# Nanobody edits against an antibiotic biosynthesis monooxygenase

An arginine on a helix, right beside a glutamate, marks this site on the antibiotic biosynthesis monooxygenase from Actinomycetota. The binder is a nanobody, numbered sequentially along its chain. All structures and outcomes come from comparing computed predictions, and none is measured.

Target: MHTVIVTLKAQPGKGQVIVDALAASLPDTRAYAGCKLVETYVDEDDPDTIILWEKWDERASQGTYMAWRGTQTPSPELAGALAAAPTFVHYTLKPGV

Starting nanobody: QVQLVESGGGLVQAGGSLRLSCAASRSDKIFKIMGWYRQAPGKQRELVADITSRGVPYYADSVKGRFTIARDNAKNTAYLQMNSLKPEDTAVYYCNAADEGNWAEMLWGQGTQVTVSS

A model of the two together, with the target as the first chain:
């Protein structure tokens, strides 16, 4: 089980636009081979900061998904509402902590 | 504009070895991730191995123990040593470089064919 946290920074006041765009696109992500969980969180103090908590069966499944996503037409609503490129951080689970 | 230049592909018998190289030219940038994807006919391009700028490797389960990835940041180059090759390793191998977190800016090489005959 592999964890990825994605951070999306919206342009000022456009956090809800990001959330709506994600609601439209994330079903395809959840359906992709090896995806086990995708949850969306909004920072309570900053509605323009959004994170995705992703779980994949292995890191390579997420890498394969990212290569496929790169061949798809980008969401213009999502791209137009971002203040910066999303960041992806990969985490190792520490069992029993 | 950064270019990724692959080399080292070819035809090899099952059980043989190949070493792929990928150099990032026209940039002093040290990418967070460099690595290799592969694509067999009719299949999706899949992650094979990558390595961070700090030298931390990752391998897909299908190649673990057979393939070794390394990078030389001074030469801005990544290497994939492929041992114990199997016919199912036959694919076009693409070098990839990325900064953390931007799939829209993933850079790709032109690909090098690897063919493993039985």
């Amino acid at each position: 089980m592999h964890t990825v946290i994605v951070t999306l920074k919206a342009q000022p006041g456009k956090g809800q636009v990001i959330v709506d765009a994600l609601a439209a696109s994330l079903p395809d992500t959840r359906a992709y081979a090896g995806c086990k969980l995708v949850e969306t969180y909004v920072d309570e103090d900053d509605p323009d900061t959004i994170i995705l908590w992703e779980k994949w069966d292995e890191r390579a499944s997420q890498g394969t998904y990212m290569a496929w996503r790169g061949t798809q037409t980008p969401s213009p609503e999502l791209a137009g509402a971002l203040a910066a490129a999303p960041t992806f951080v990969h985490y190792t689970l520490k069992p029993g902590v | 504009q950064v270019q990724l230049v692959e080399s080292g592909g070819g035809l090899v018998q099952a059980g043989g070895s190949l070493r792929l190289s990928c150099a990032a030219s026209r940039s002093d940038k040290i990418f967070k991730i460099m690595g290799w994807y592969r694509q067999a006919p009719g299949k999706q391009r899949e992650l094979v191995a990558d390595i961070t700028s700090r030298g931390v490797p990752y391998y897909a389960d299908s190649v673990k123990g057979r393939f070794t990835i390394a990078r030389d940041n001074a030469k801005n180059t990544a290497y994939l040593q492929m041992n114990s090759l199997k016919p199912e390793d036959t694919a076009v191998y693409y070098c990839n470089a990325a900064d953390e977190g931007n799939w829209a800016e993933m850079l790709w090489g032109q690909g090098t064919q690897v063919t493993v005959s039985s």

At the start, the binder's Asp50 forms a salt bridge with that arginine, Arg59. Its framework lies along target Ala60, Gly63, Thr64 and Ala67, and its CDR3 residue Trp103 rests against target Met66, Pro86 and Phe88.

1. Q: What does Y58R, in CDR2, do? A: Predicted binding is weaker. The binder's Tyr58 lies against target Arg59 and Ala60 and hydrogen-bonds to Glu58 and the Ala60 backbone. The candidate cannot be placed reliably, so repulsion between the two arginines is only a possible cause. The starting design remains the running best.

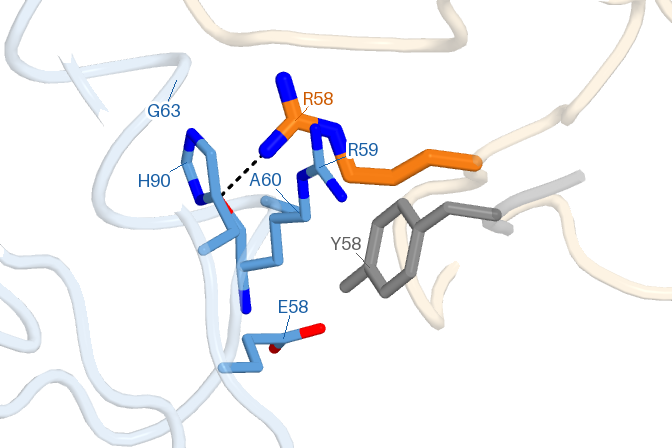
Y58R, with the old side chain in gray, the new in orange, and target residues including Glu58, Arg59 and Ala60 in blue. Dashes in these pictures mark polar contacts in a single prediction; the text counts only contacts that most of the models share.

2. Q: How does G101N, in CDR3, fare? A: Predicted binding is about the same. Gly101 only grazes target Pro86, Thr87 and Phe88, and asparagine finds no lasting partner. Framework contacts with target Trp68 and Thr64 disappear at no evident cost. Glycine stays.

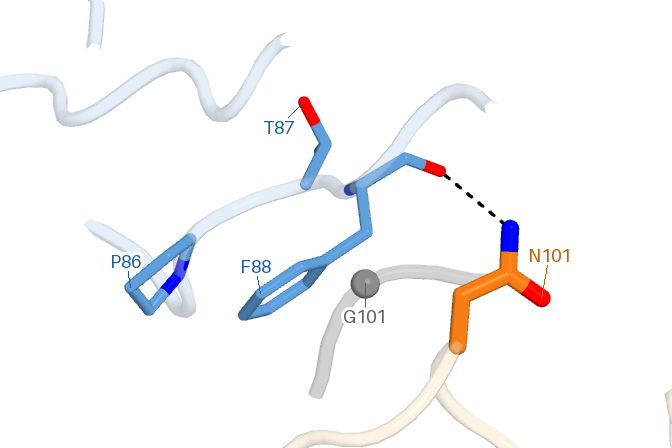
G101N beside target Pro86, Thr87 and Phe88.

3. Q: What comes of Y58S+A98N, in CDR2 and CDR3? A: This candidate is predicted to bind better and becomes the running best. Ser58 still touches target Arg59 but gives up the tyrosine's hydrogen bonds, while neither Ala98 nor Asn98 holds a target contact. The contacts do not explain the gain, and neither edit can be credited alone.

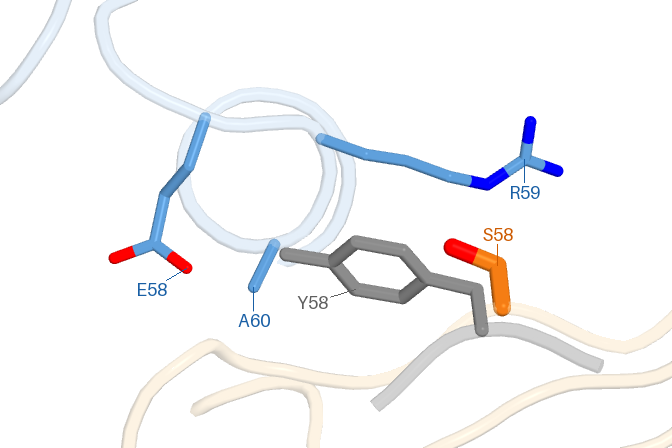
Y58S with target Glu58, Arg59 and Ala60.

4. Q: What happens with D28I, in CDR1? A: The modelled interaction is essentially unchanged. Neither side chain engages the target, which probably explains why trading a charge for a hydrophobic group matters so little. The edit is not kept.

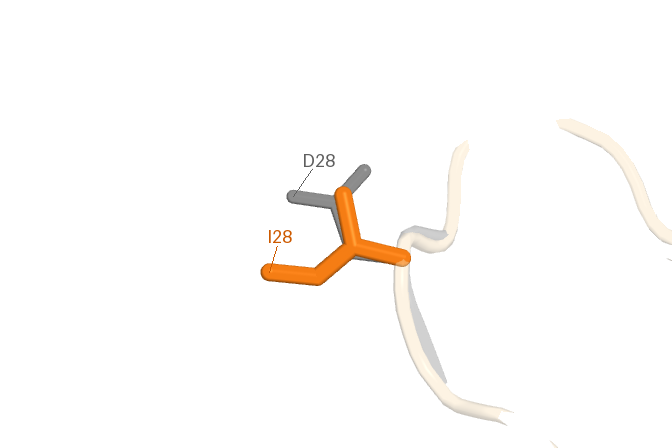
D28I, with the old binder laid onto the new pose and no target residue near enough to draw.

5. Q: How does D50R+N102H, in CDR2 and CDR3, compare? A: It is predicted to bind far worse and is dropped. In the running best, Asp50 pairs with target Arg59, and Asn102 brushes target Ala85 and Pro86. The candidate has no dependable bound structure. Replacing a salt bridge with two positive charges is a likely cause, though the histidine may contribute.

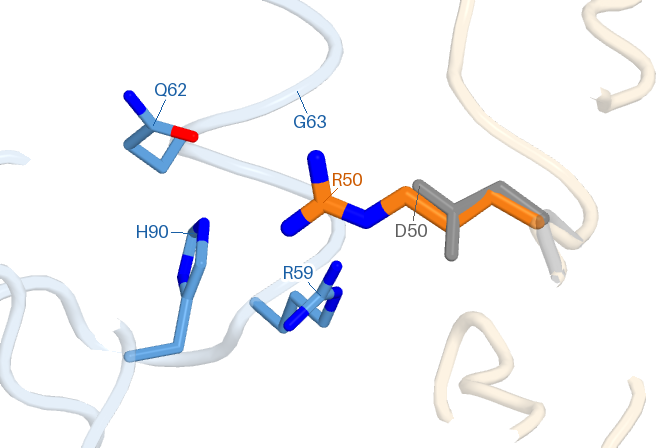
D50R laid onto the earlier design's pose, with target Arg59, Gln62, Gly63 and His90.

6. Q: What is the effect of T52S, in CDR2? A: Predicted binding is stronger, and Ser52 joins the running best. The edit removes a methyl group at a position with no steady target contact before or after. Elsewhere, the binder's Tyr37 stops touching target Gly63. Neither observation accounts for the gain.

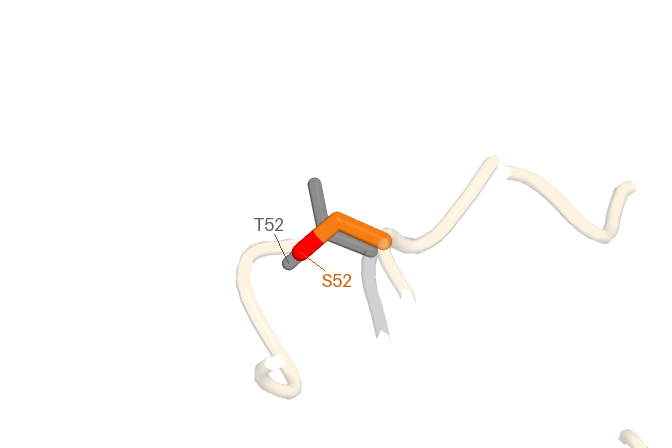
T52S, with no target residue close enough to show.

7. Q: What about E100T+G101A, both in CDR3? A: The modelled interaction gets weaker, so neither is kept. Glu100 lies against target Phe88 and hydrogen-bonds to His90, and the shorter threonine does neither. Ala101 only skims target Met66 and Phe88. The lost reach may outweigh new contacts elsewhere with target Thor64 and Gly70, but the two edits are not tested separately.

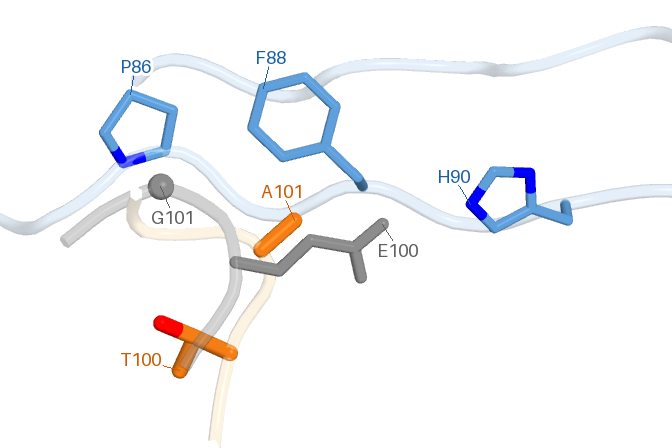
E100T+G101A near target Pro86, Phe88 and His90.

8. Q: What does E105K, in CDR3, do? A: Predicted binding holds about level. Neither glutamate nor lysine has a stable partner on the target, so the charge here seems unimportant. Glu105 stays.

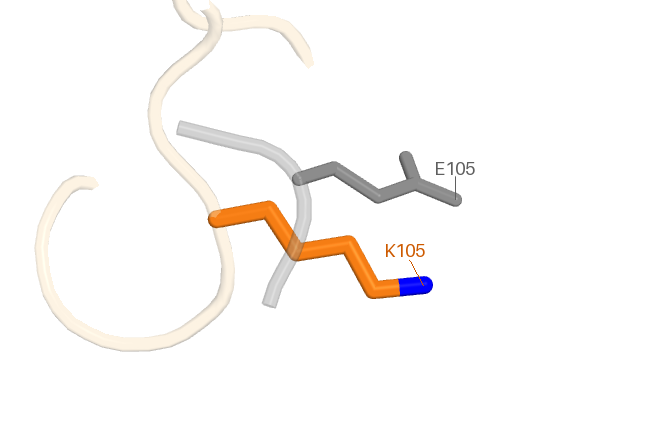
E105K, with no target residue within drawing range.

9. Q: How does S58Y+A104Y, in CDR2 and CDR3, fare? A: The modelled interaction gets stronger, and both edits carry forward. Ser58 by now hydrogen-bonds to target Arg59. The restored tyrosine trades that for bonds to target Glu58 and the Ala60 backbone, and covers Arg59 and Ala60. Tyr104 reaches target Pro86, which alanine does not, and aromatic rings generally sit well against proline. The framework regains contacts with target Gly63 and Thr64, while the binder's Glu100 loses its bond to His90. Either tyrosine, or both, could supply the gain.

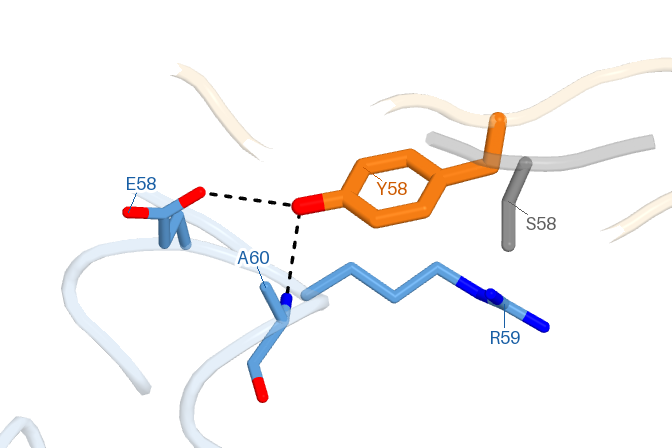
S58Y with target Glu58, Arg59 and Ala60.

10. Q: What follows from M106V, in CDR3? A: Predicted binding is far weaker, and methionine stays. Met106 only lightly touches target Met66 and Ala67, yet the valine candidate cannot be positioned with confidence. Such faint contacts do not explain so large a loss. Perhaps the long, flexible methionine supports a loop shape that branched valine disturbs.

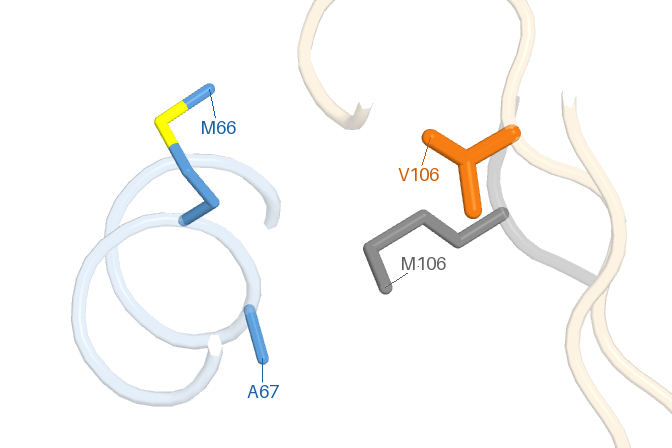
M106V beside target Met66 and Ala67.

11. Q: What happens with D50S+W103F, in CDR2 and CDR3? A: The candidate is predicted to bind much worse and is discarded. Serine cannot reproduce Asp50's salt bridge to target Arg59, and phenylalanine offers less surface than Trp103 spreads over target Met66, Arg69 and Phe88. No trustworthy pose emerges, and either edit could be responsible.

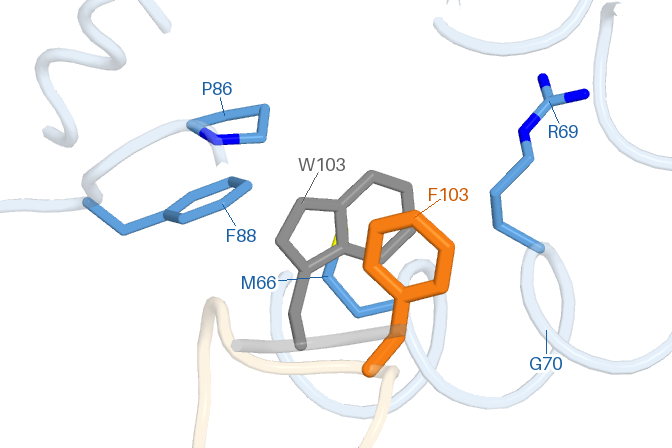
W103F among target Met66, Arg69, Gly70, Pro86 and Phe88.

12. Q: How does I33Y, in CDR1, compare? A: It is predicted to bind better and becomes the running best. Ile33 grazes target Arg59, while Tyr33 grazes both Arg59 and His90. A longer side chain with a polar tip may suit these polar neighbours, although the contacts remain light.

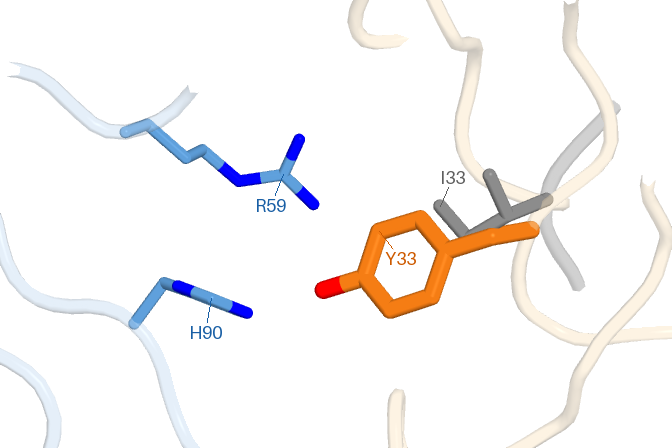
I33Y near target Arg59 and His90.

13. Q: What comes of K29S+N102E, in CDR1 and CDR3? A: Predicted binding is weaker, and the pair is dropped. Position 29 has no lasting target contact either way. Asn102 now hydrogen-bonds to the backbone of target Pro86 and leans on Phe88, whereas glutamate merely brushes Ala85 and Pro86. A backbone bond between the binder's Glu100 and target Phe88 also goes. Asparagine's side chain can donate a hydrogen bond and glutamate's cannot, a plausible cause, though K29S is not ruled out.

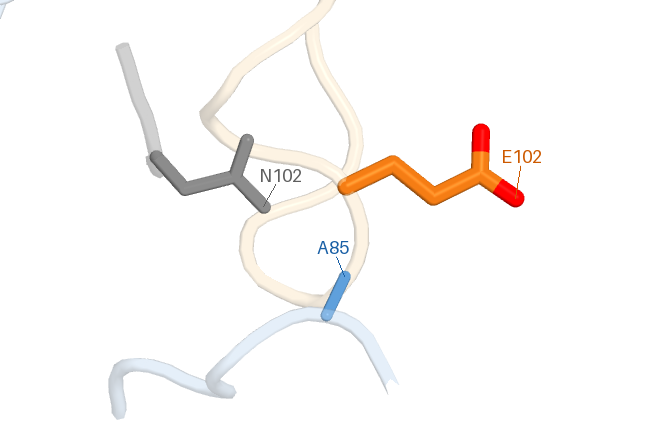
N102E near target Ala85, with the old binder laid onto the new pose.

14. Q: What does V56I, in CDR2, do? A: The modelled interaction hardly changes. Neither residue holds a target contact, so the extra carbon apparently has nothing to meet. Valine stays.

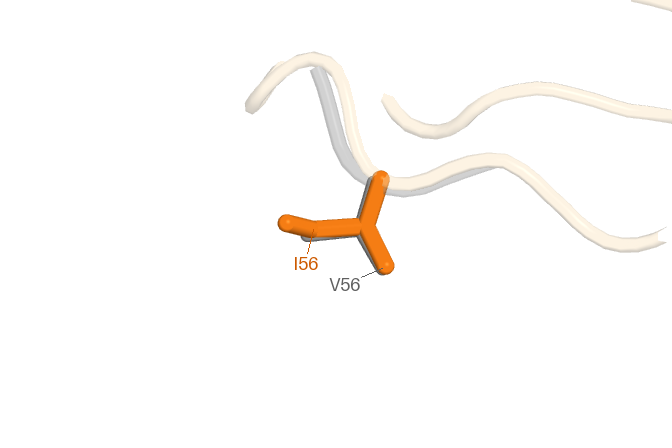
V56I, with no target residue near enough to draw.

15. Q: What about R54K+E105K, in CDR2 and CDR3? A: The candidate is predicted to bind about as well, and is not adopted. Position 54 stays positive and unengaged. Lys105 loses glutamate's faint touch on target Ala85, which seems to matter little.

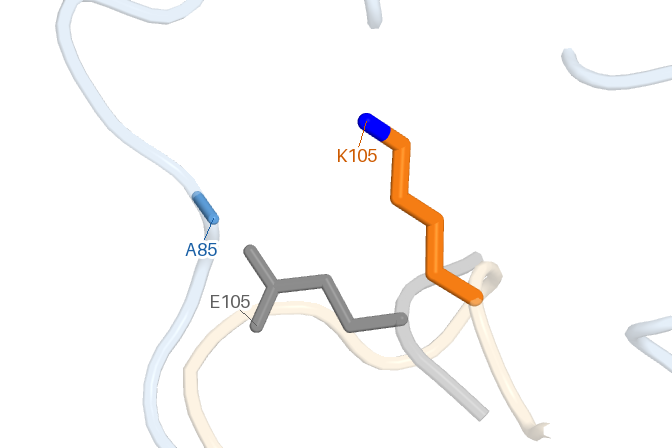
E105K near target Ala85.

16. Q: What is the effect of Y33L, in CDR1? A: The modelled interaction gets weaker, so tyrosine stays. Leucine still skims target Arg59 but no longer His90, and the backbone bond from the binder's Glu100 to target Phe88 is lost. Like isoleucine, leucine may be too short or too nonpolar here.

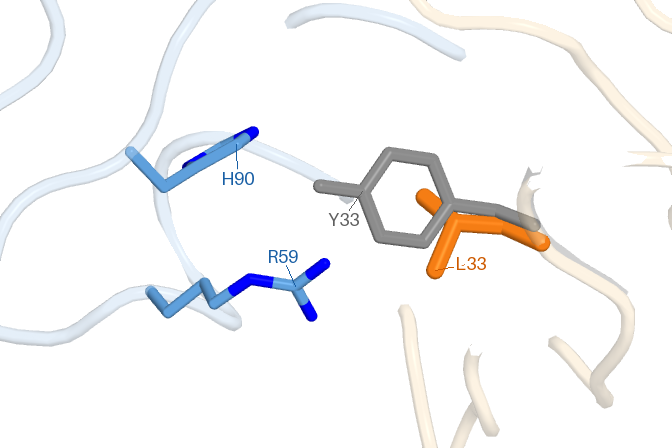
Y33L with target Arg59 and His90.

17. Q: How does Y33F fare? A: Predicted binding is weaker, and the running best stands. Phenylalanine keeps the light touches on target Arg59 and His90, so the contacts do not show why. Since only the hydroxyl is removed, that group probably contributes something the ring alone cannot.

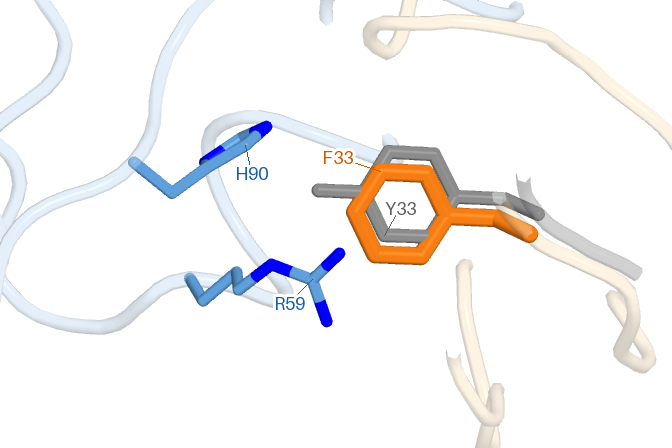
Y33F with target Arg59 and His90.

18. Q: What happens with D50E+Y58F, both in CDR2? A: This candidate is predicted to bind worse and is not kept. Glu50 preserves the salt bridge to target Arg59. Phe58 still rests on Arg59 but loses contact with target Ala60 and, lacking a hydroxyl, both hydrogen bonds. Those losses may explain the result, though the longer acid could also fit less well.

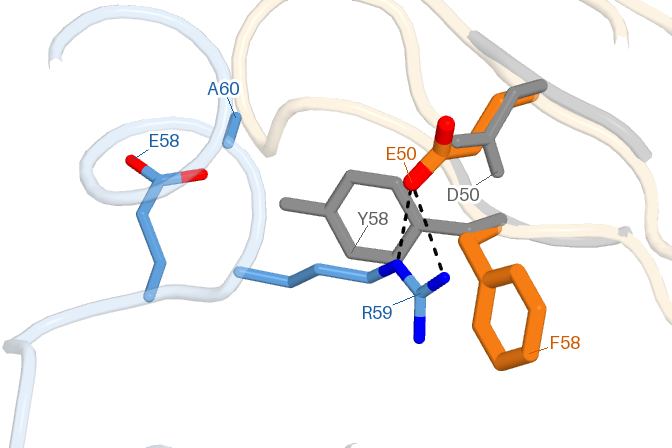
D50E+Y58F with target Glu58, Arg59 and Ala60.

The best design overall is candidate 12, which carries I33Y+T52S+A98N+A104Y and is predicted to bind far better than the start.

Final nanobody: QVQLVESGGGLVQAGGSLRLSCAASRSDKIFKYMGWYRQAPGKQRELVADISSRGVPYYADSVKGRFTIARDNAKNTAYLQMNSLKPEDTAVYYCNANDEGNWYEMLWGQGTQVTVSS

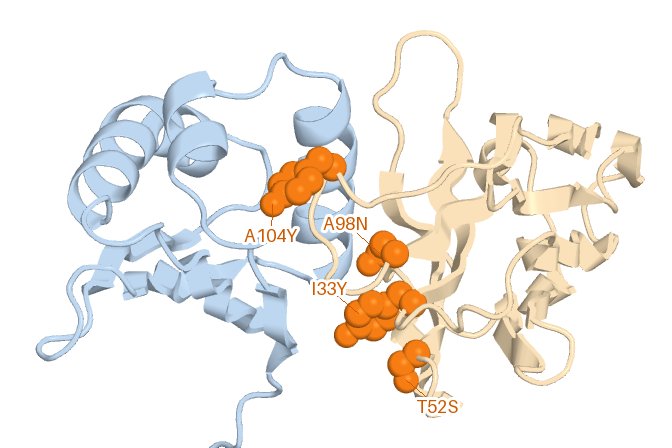
The final complex, with the target in pale blue, the binder in pale orange and side chains that differ from the start as orange spheres.

Around target Arg59, the predictions favor an acid at binder position 50 and tyrosine at 33, which outperforms isoleucine, leucine and phenylalanine. The binder's Tyr58 adds hydrogen bonds to target Glu58 and Ala60, although serine also appears there in an improved candidate. Framework residues Tyr37, Glu46, Leu47 and Trp108 cover the target helix, but no edit tests them.

In CDR3, the predictions favor large hydrophobic side chains: Trp103 and Met106 against target Met66, and Tyr104 against target Ala85 and Pro86. Beside them, the polar Glu100 and Asn102 hydrogen-bond to the target backbone at Phe88 and Pro86, with Glu100 using its own backbone. The binder's Ser52 is favored for reasons the contacts leave open, and Asn98 is never tested alone.

The predictions argue against valine at binder position 106 and arginine at 58. On the evidence of paired edits, they also advise against removing the acid at 50, shrinking 100 or 103, or placing an acid at 102. The edits tried at 28, 54, 56 and 105 make little predicted difference.